Interviewer: A phenylalanine on one of the target's helices lies against the first and second binding loops of our nanobody. The target is a GntR family transcriptional regulator from Acetobacteraceae.

Its sequence is: MSTPQKTRLVSRSISDQLYDVLREQILNGEVGEGEPIRQDGIAAAFEISKIPVREALVRLQQDGLVSLHPKRGFFVTPLTRKEAEDVFHLRLLIEPEATALGAQSATEEDAKKAQACLEELESAVARQDPRRGVYNRLFHLALVQPAAGPTTIHVLTLLNVTADRYVRFHMHMQDIDTRANQEHRELMACWLAGNKREIEKLMRKHIQTTLDDLRGALK

The nanobody starts as: DVQLVESGGGLVQAGGSLRLSCAASGFTFSNYAMYWGRQAPGKGREWVSGIGANGEITAYASSVKGRFTISRDNAKNTLYLQMNNLKPEDTALYYCARRSPGFTRPDAIYWGQGTQVTVSS

Co-folded model of the target and the binder:
């Protein structure tokens, strides 16, 4: 018998699907902060066993959306000023340059992919898709991907998922979709032109505006 | 039973100020983000402001930013909205709100009955 070769045909597990659902509920502010998460309640509501529930919660913990206390179990991580400032400062340090480097390395296929991601994002905004944050992250990652190694992608994905809670909290209160669409089109034009300094300026302004809103609200 | 009771509304002239309160009971107030919404005559309901459970994070609709201040006192289970430099466009029924208690009812919103704010020109 020859050595087994695994050509992976991947289907999404129940825990993967549950992870996506629970993540979106947390990001949309649909779950109380600081309450113990009732694994039995989740298992009953979704008609599944507790094993995929715990697997999904562990993944949410790795994202920083859920915290584990040894005696109290899992709970939704609170929104804090310290985390908001930390995440956005890290984004300011990394994301503008990573986006500009992506433009310098982009092939024609990379540009087509980024344009398609932008069109999907604009479509999601126009139909008021509750998953607009996912399309937003995919667009911005598409701009970074041509130059980024896997560690850069991993770090920026983590930062953007974590930041999404704070962005969605603000989007709930503000009509930022129209401004964001204009900013994304302007960014895309500069990115296609390879204008490194303007790309960095636009990305820094985009991230800083959100941070300034958080700081102003905290005062 | 979740109960949210707003107060502090009234008639005020443009440029004036009001402070709204929302007394909360029937749940652990300090665990939940809280919100103010409003509904003007002939318009749909809109969100005005929100505040995180510990009070550290707030957000404002662009139409009220700089004029309104949301705050909370977790020891008194009370949410506040300080409204300054009021404009006739701020005339509305103001509601406090809390979102769903957990993963099993993700879209539920608990609303108070509201308090009327009327701003004359």
């Amino acid at each position: 018998m020859s050595t087994p070769q695994k050509t992976r045909l991947v289907s999404r597990s129940i825990s993967d699907q549950l992870y996506d659902v629970l993540r979106e509920q947390i990001l949309n502010g649909e779950v109380g902060e600081g309450e113990p998460i009732r694994q039995d309640g989740i298992a009953a509501a979704f008609e599944i066993s507790k094993i995929p529930v715990r697997e999904a919660l562990v993944r949410l913990q790795q994202d920083g959306l859920v915290s584990l206390h040894p005696k109290r179990g899992f709970f939704v991580t609170p929104l804090t000023r310290k985390e908001a400032e930390d995440v956005f400062h890290l984004r300011l340090l990394i994301e503008p340059e990573a986006t500009a480097l992506g433009a310098q390395s982009a092939t024609e296929e990379d540009a087509k992919k980024a344009q398609a991601c932008l069109e999907e994002l604009e479509s999601a905004v126009a139909r008021q898709d509750p998953r607009r944050g996912v399309y937003n992250r995919l667009f911005h990652l598409a701009l970074v991907q041509p130059a980024a190694g896997p560690t850069t992608i991993h770090v920026l994905t983590l930062l953007n998922v974590t930041a999404d809670r704070y962005v969605r909290f603000h989007m709930h209160m503000q009509d930022i979709d129209t401004r964001a669409n204009q900013e994304h089109r302007e960014l895309m034009a500069c990115w296609l032109a390879g204008n490194k300094r303007e790309i960095e300026k636009l990305m820094r302004k985009h991230i800083q505006t959100t941070l300034d809103d958080l700081r102003g609200a905290l005062k | 039973d979740v109960q949210l009771v707003e107060s502090g509304g009234g008639l005020v002239q443009a440029g004036g100020s009001l402070r709204l309160s929302c007394a909360a009971s029937g749940f652990t107030f300090s665990n939940y983000a809280m919100y103010w919404g409003r509904q003007a005559p002939g318009k749909g309901r809109e969100w005005v402001s929100g505040i995180g459970a510990n009070g550290e994070i707030t957000a404002y609709a662009s139409s009220v930013k700089g004029r309104f201040t949301i705050s909370r006192d977790n020891a008194k289970n009370t949410l506040y909205l300080q409204m300054n430099n009021l404009k006739p466009e701020d005339t509305a029924l103001y509601y406090c709100a809390r979102r769903s208690p957990g993963f099993t009812r993700p879209d539920a919103i608990y609303w108070g009955q509201g308090t009327q704010v009327t701003v004359s020109s």

How do they meet?

Designer: That residue is Phe169, numbering each chain sequentially rather than by an antibody scheme. The binder's CDR1 and CDR2 loops cover it, while CDR3 reaches a hydrophobic patch around target Leu22 and Ile26. All structures and binding changes here come from computation, not measurement.

Interviewer: Binder Pro101, in CDR3, grazes target Gly32 and Glu35. Would Pro101→Gly bind any differently from the start?

Designer: Yes, far more strongly, by prediction, so it is carried forward. Glycine only brushes target Glu30, so direct contacts don't explain the gain. Removing proline's ring may let the loop settle better.

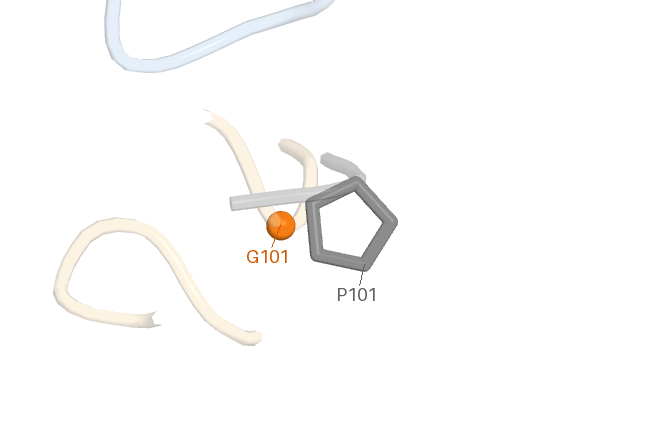
Pro101→Gly, with the old side chain gray and the new residue orange; target residues, blue in other close-ups, are too distant to appear. Each close-up shows one of several predicted models, with close polar atoms joined by dashes; the text follows the consensus of the predictions, so the two can differ.

Interviewer: In CDR2, Glu56 rests against target Thr80 and Arg81 and hydrogen-bonds to the latter's backbone. Is Glu56→Thr harmful or helpful?

Designer: Very harmful, apparently: predicted binding falls sharply, and no reliable pose emerges. Threonine may be too short to reach that backbone.

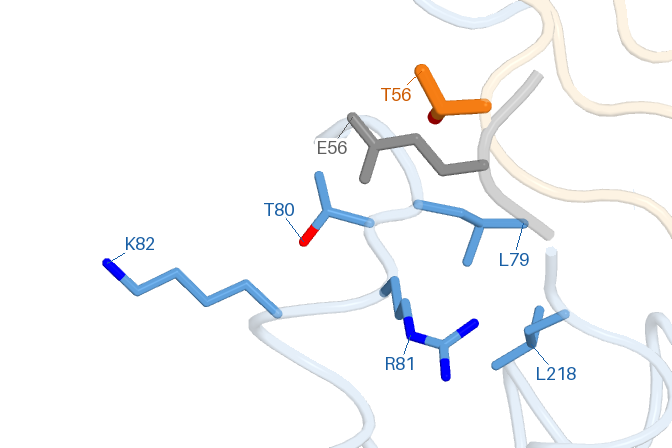
Glu56→Thr beside target Leu79, Thr80 and Arg81.

Interviewer: Asn54 in CDR2 hydrogen-bonds to the backbone of target Leu79. Phe103 in CDR3 nestles among target Leu22, Gln25, Ile26, Val31, Ile37, Ile42 and Val76. Does Asn54→Asp/Phe103→Ile leave affinity intact?

Designer: No, predicted affinity drops steeply, and the binder's placement is uncertain. Aspartate lacks asparagine's hydrogen-bond donor, and isoleucine fills less space than a phenyl ring. Either could be responsible.

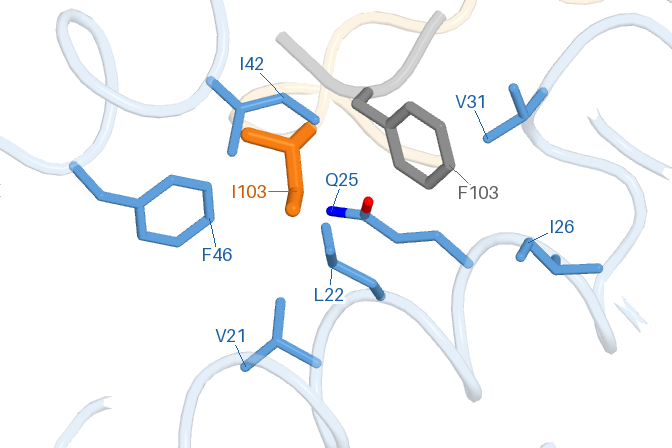
Phe103→Ile, laid onto the earlier design's pose, among target Leu22, Ile26, Val31 and Ile42.

Interviewer: Asn31 in CDR1 shares a backbone hydrogen bond with target Glu33. Would you expect Asn31→Asp to destabilise the complex?

Designer: Yes, the modelled complex is less stable. Asp31 touches target Glu35, but the backbone bond goes, as does a hydrogen bond from binder Arg99 to target His172. A negative charge probably sits poorly beside those glutamates.

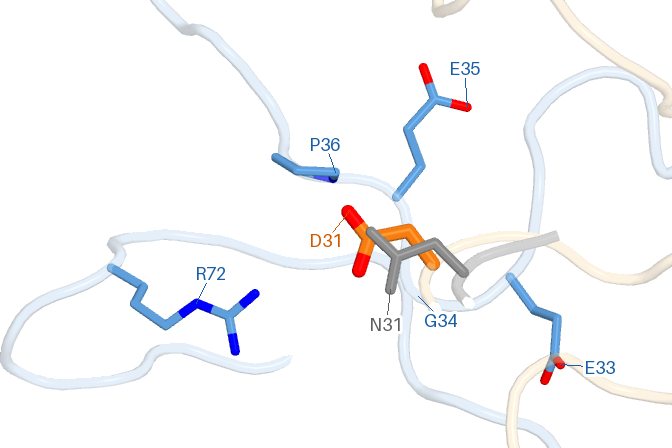
Asn31→Asp near target Glu33, Gly34 and Glu35.

Interviewer: Asn31→Asp/Asn54→Ala replaces the asparagines bonded to the backbones of target Glu33 and Leu79. Would it bind differently from the best design so far?

Designer: Yes, far more weakly in the prediction, with no dependable pose. Asp31 alone costs less, which suggests that losing the Asn54 amide adds to the damage.

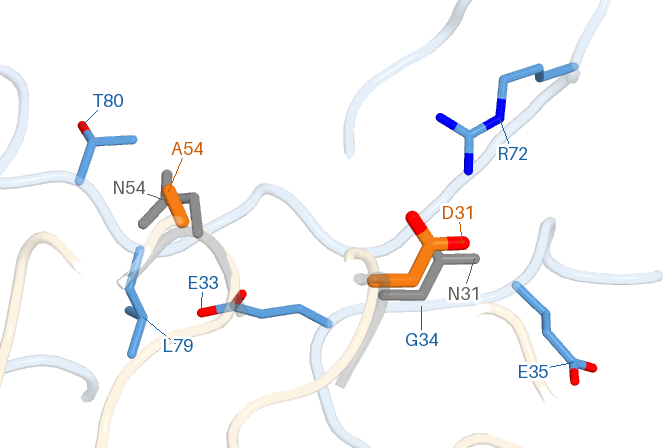
Asn31→Asp/Asn54→Ala with target Glu33, Glu35, Leu79 and Thr80.

Interviewer: Back in CDR2, Glu56 meets target Thr80 and Arg81, and Ala59 lies against target Phe169 and His170. Does Glu56→Asp/Ala59→Val help or harm?

Designer: It is predicted to harm binding greatly, leaving the contacts unclear. Aspartate keeps the charge but shortens the reach, while valine may crowd the helix. I can't separate those effects.

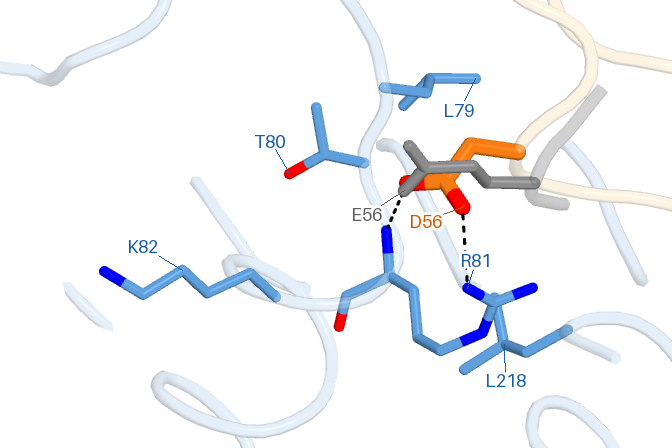
Glu56→Asp beside target Thr80, Arg81 and Lys82.

Interviewer: Tyr35 in CDR1 leans on target Phe169 and Met173. Does affinity survive Tyr35→Arg?

Designer: No, computed affinity falls a long way, and the binder can't be placed with confidence. A flexible, charged side chain is probably a poor partner for that nonpolar surface.

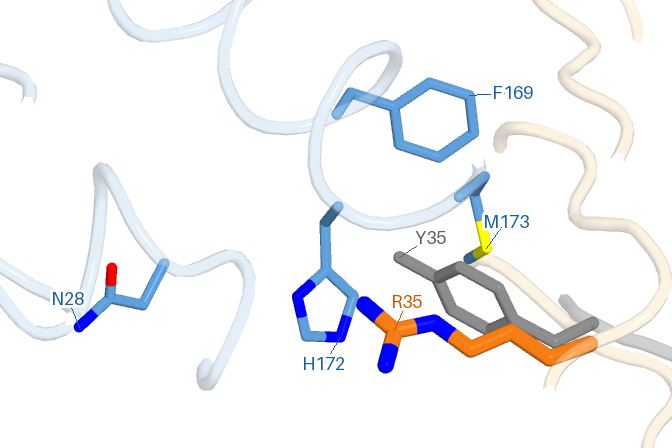
Tyr35→Arg near target Phe169, His172 and Met173.

Interviewer: Gly52 in CDR2 only skims target Glu33 and Phe169. Would you expect Gly52→Ser to destabilise the complex?

Designer: No, it is predicted to stabilise it, and serine joins Gly101 in the best design so far. Ser52 packs against target Leu79, plausibly filling a small gap that glycine leaves open.

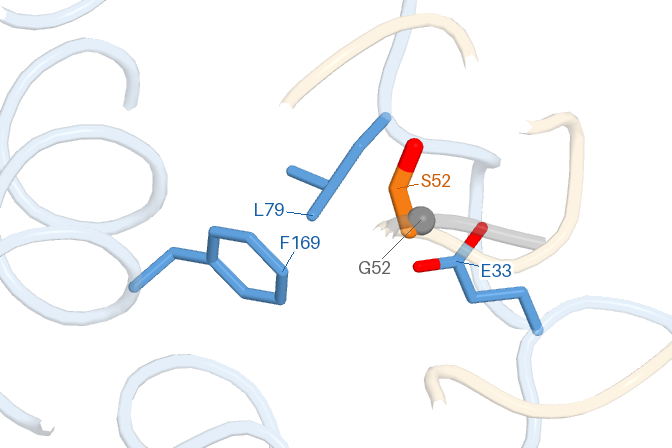
Gly52→Ser with target Glu33, Leu79 and Phe169.

Interviewer: Binder Tyr35 still rests on target Phe169 and Met173. Would Tyr35→Leu change binding?

Designer: Yes, it is expected to bind far more weakly. There is no trustworthy pose, but since leucine fares badly as well as arginine, being nonpolar seems insufficient. The ring's reach and flat face may matter.

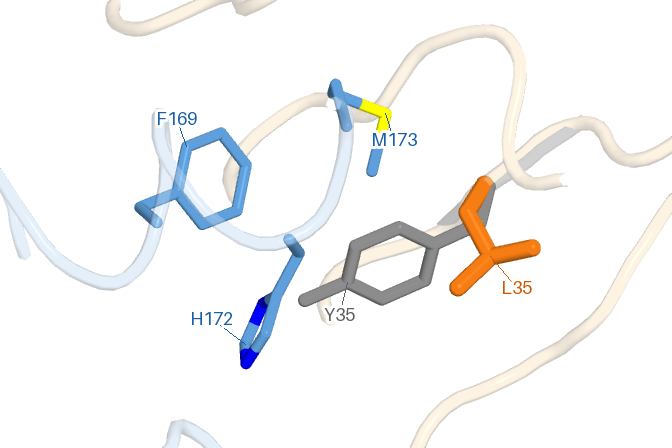
Tyr35→Leu, laid onto the earlier design's pose, near target Phe169, His172 and Met173.

Interviewer: Tyr32 in CDR1 touches target Gly32 and Glu35, hydrogen-bonding to the latter, and Thr104 in CDR3 touches target Ala45. Is Tyr32→Phe/Thr104→Val harmful or helpful?

Designer: Harmful, the prediction says. Phe32 keeps Gly32 but loses Glu35, while Val104 still meets Ala45. Binder Ser100 and Phe103 also part from target Val31 and Val76 respectively, and binder Gly102 loses its backbone bond to target Glu30. Each substitution removes a hydroxyl, and either loss might unsettle the loops.

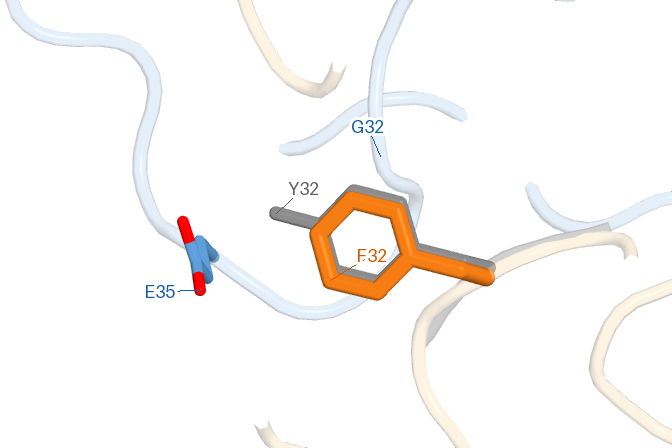
Tyr32→Phe beside target Gly32 and Glu35.

Interviewer: Binder Glu56 holds target Thr80 and the Arg81 backbone, and its neighbour Ile57 sits among target Leu79, Thr80, Arg81, Tyr166 and Phe169. Does Glu56→Tyr/Ile57→Leu preserve affinity?

Designer: No, modelled affinity drops heavily, without a credible pose. Tyrosine trades the carboxylate for a bulky ring, and leucine moves a branch point. Either might spoil the fit.

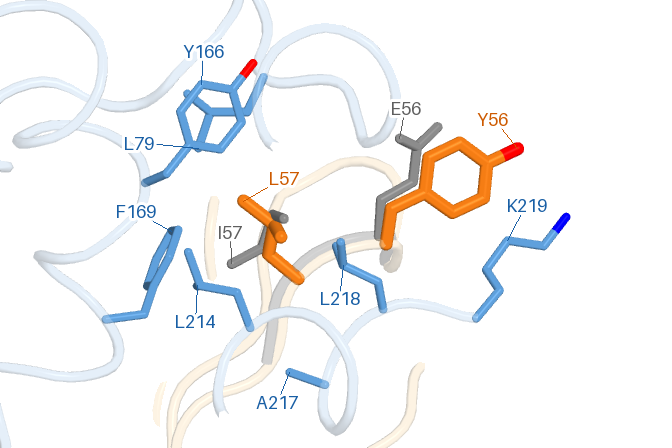
Glu56→Tyr/Ile57→Leu with target Leu79, Tyr166, Phe169 and Leu218.

Interviewer: Would you expect Tyr35→Gln, replacing the ring against target Phe169 and Met173, to destabilise the complex?

Designer: Yes, severely, according to the prediction. Gln35 finds no lasting contact. Binder Arg99 also loses its bond to target His172, and binder Ser100 leaves target Glu30 and Val31. Like arginine and leucine, glutamine probably can't reproduce the aromatic packing.

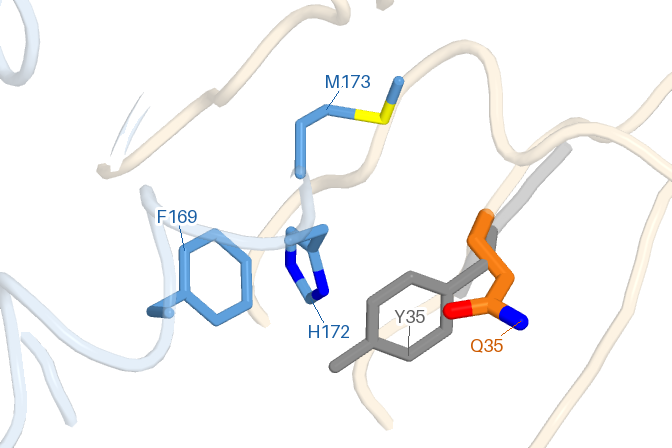
Tyr35→Gln near target Phe169, His172 and Met173.

Interviewer: In CDR3, Gly102 shares a backbone hydrogen bond with target Glu30, and Pro106 touches target Gln25 and Glu30. Would Gly102→Tyr/Pro106→Gly bind any differently?

Designer: Yes, more strongly, as computed, and both enter the best design so far. Tyr102 merely brushes target Glu30 and Val31, and Gly106 has no steady partner. Elsewhere, binder Asn31 gains a hydrogen bond to target Glu35, and binder Gly101 a backbone bond to target Gly32. Binder Arg99 trades its bond to target His172 for packing against Glu30, while binder Ser100 stops packing on Glu30 and Val31. The benefit may come from rearranging the loop.

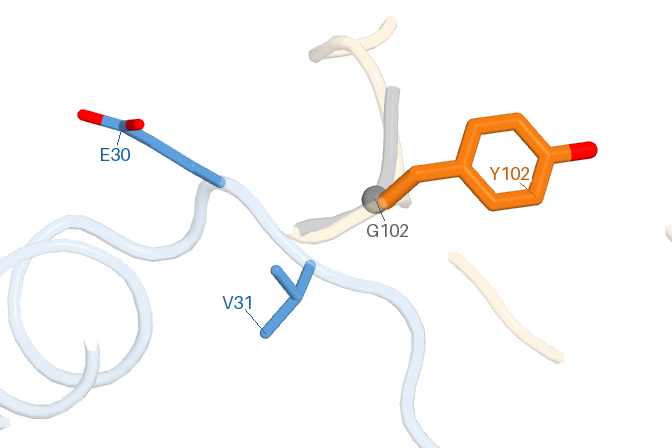
Gly102→Tyr beside target Glu30 and Val31.

Interviewer: With binder Gly106 holding nothing on the target, is Gly106→Pro harmful or helpful?

Designer: Harmful to predicted binding, so glycine stays. Proline regains target Gln25, and other contacts appear, including binder Thr104 with target Ala45. But Thr104 loses its backbone bond to Gln25, binder Asn31 its bond to target Glu35, and binder Arg105 its contact with target Phe46. Glycine therefore contributes, at least alongside Tyr102, perhaps by permitting a backbone shape that proline forbids.

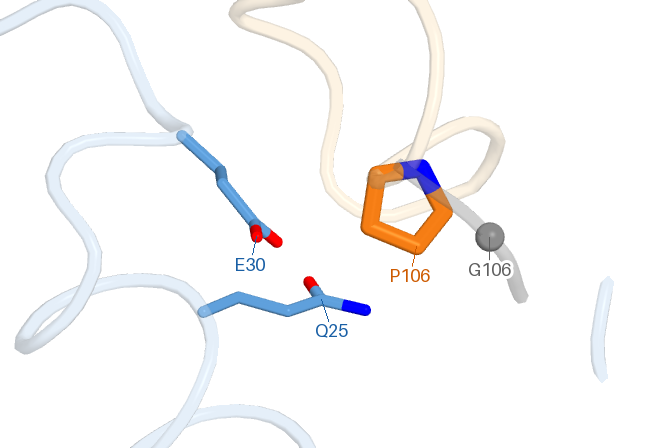
Gly106→Pro, with the old binder laid onto the new pose, near target Gln25 and Glu30.

Interviewer: Binder Ile57 now contacts target Leu79, Thr80, Tyr166 and Phe169, and binder Thr104 has that backbone bond to target Gln25. Does Ile57→Leu/Thr104→Val leave affinity intact?

Designer: No, predicted affinity drops sharply. Both positions keep their partners, and binder Glu56 even adds packing against target Arg81, so the contacts don't explain it. Neither substitution appears alone, so I can't assign the blame.

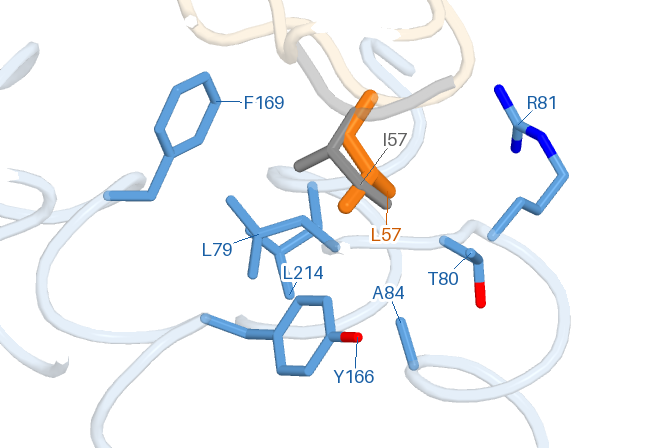
Ile57→Leu among target Leu79, Thr80, Tyr166 and Phe169.

Interviewer: Which design comes out best overall?

Designer: The one carrying Gly52→Ser/Pro101→Gly/Gly102→Tyr/Pro106→Gly. It is predicted to bind far better than the start, with moderate confidence in the modelled interface.

Its sequence is: DVQLVESGGGLVQAGGSLRLSCAASGFTFSNYAMYWGRQAPGKGREWVSGISANGEITAYASSVKGRFTISRDNAKNTLYLQMNNLKPEDTALYYCARRSGYFTRGDAIYWGQGTQVTVSS

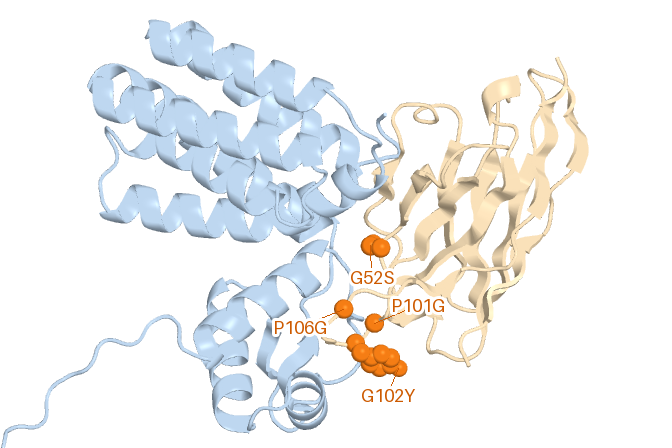
The final complex, with the target pale blue, the binder pale orange and side chains that differ from the start as orange spheres.

Interviewer: So what does this target want from a binder?

Designer: The predictions favor nonpolar packing with hydrogen bonds around it. The clearest case is binder Tyr35 against target Phe169 and Met173. The favored design also has Ile57 and a small Ala59 on Phe169, and Phe103 in the patch around target Leu22 and Ile26, though the evidence for those comes from paired substitutions.

Along target Leu79 to Arg81, they favor a small serine at binder position 52, an amide at 54 and a long glutamate at 56. In CDR3 they prefer glycine to proline at 101 and 106, probably so the backbone can bond with target Gln25, Glu30 and Gly32. Tyr102's own contribution remains unknown.

They argue against aspartate at binder position 31 beside the target's glutamates, against shortening Glu56, against removing the hydroxyls at 32 and 104 together, and against giving up the aromatic ring at 35.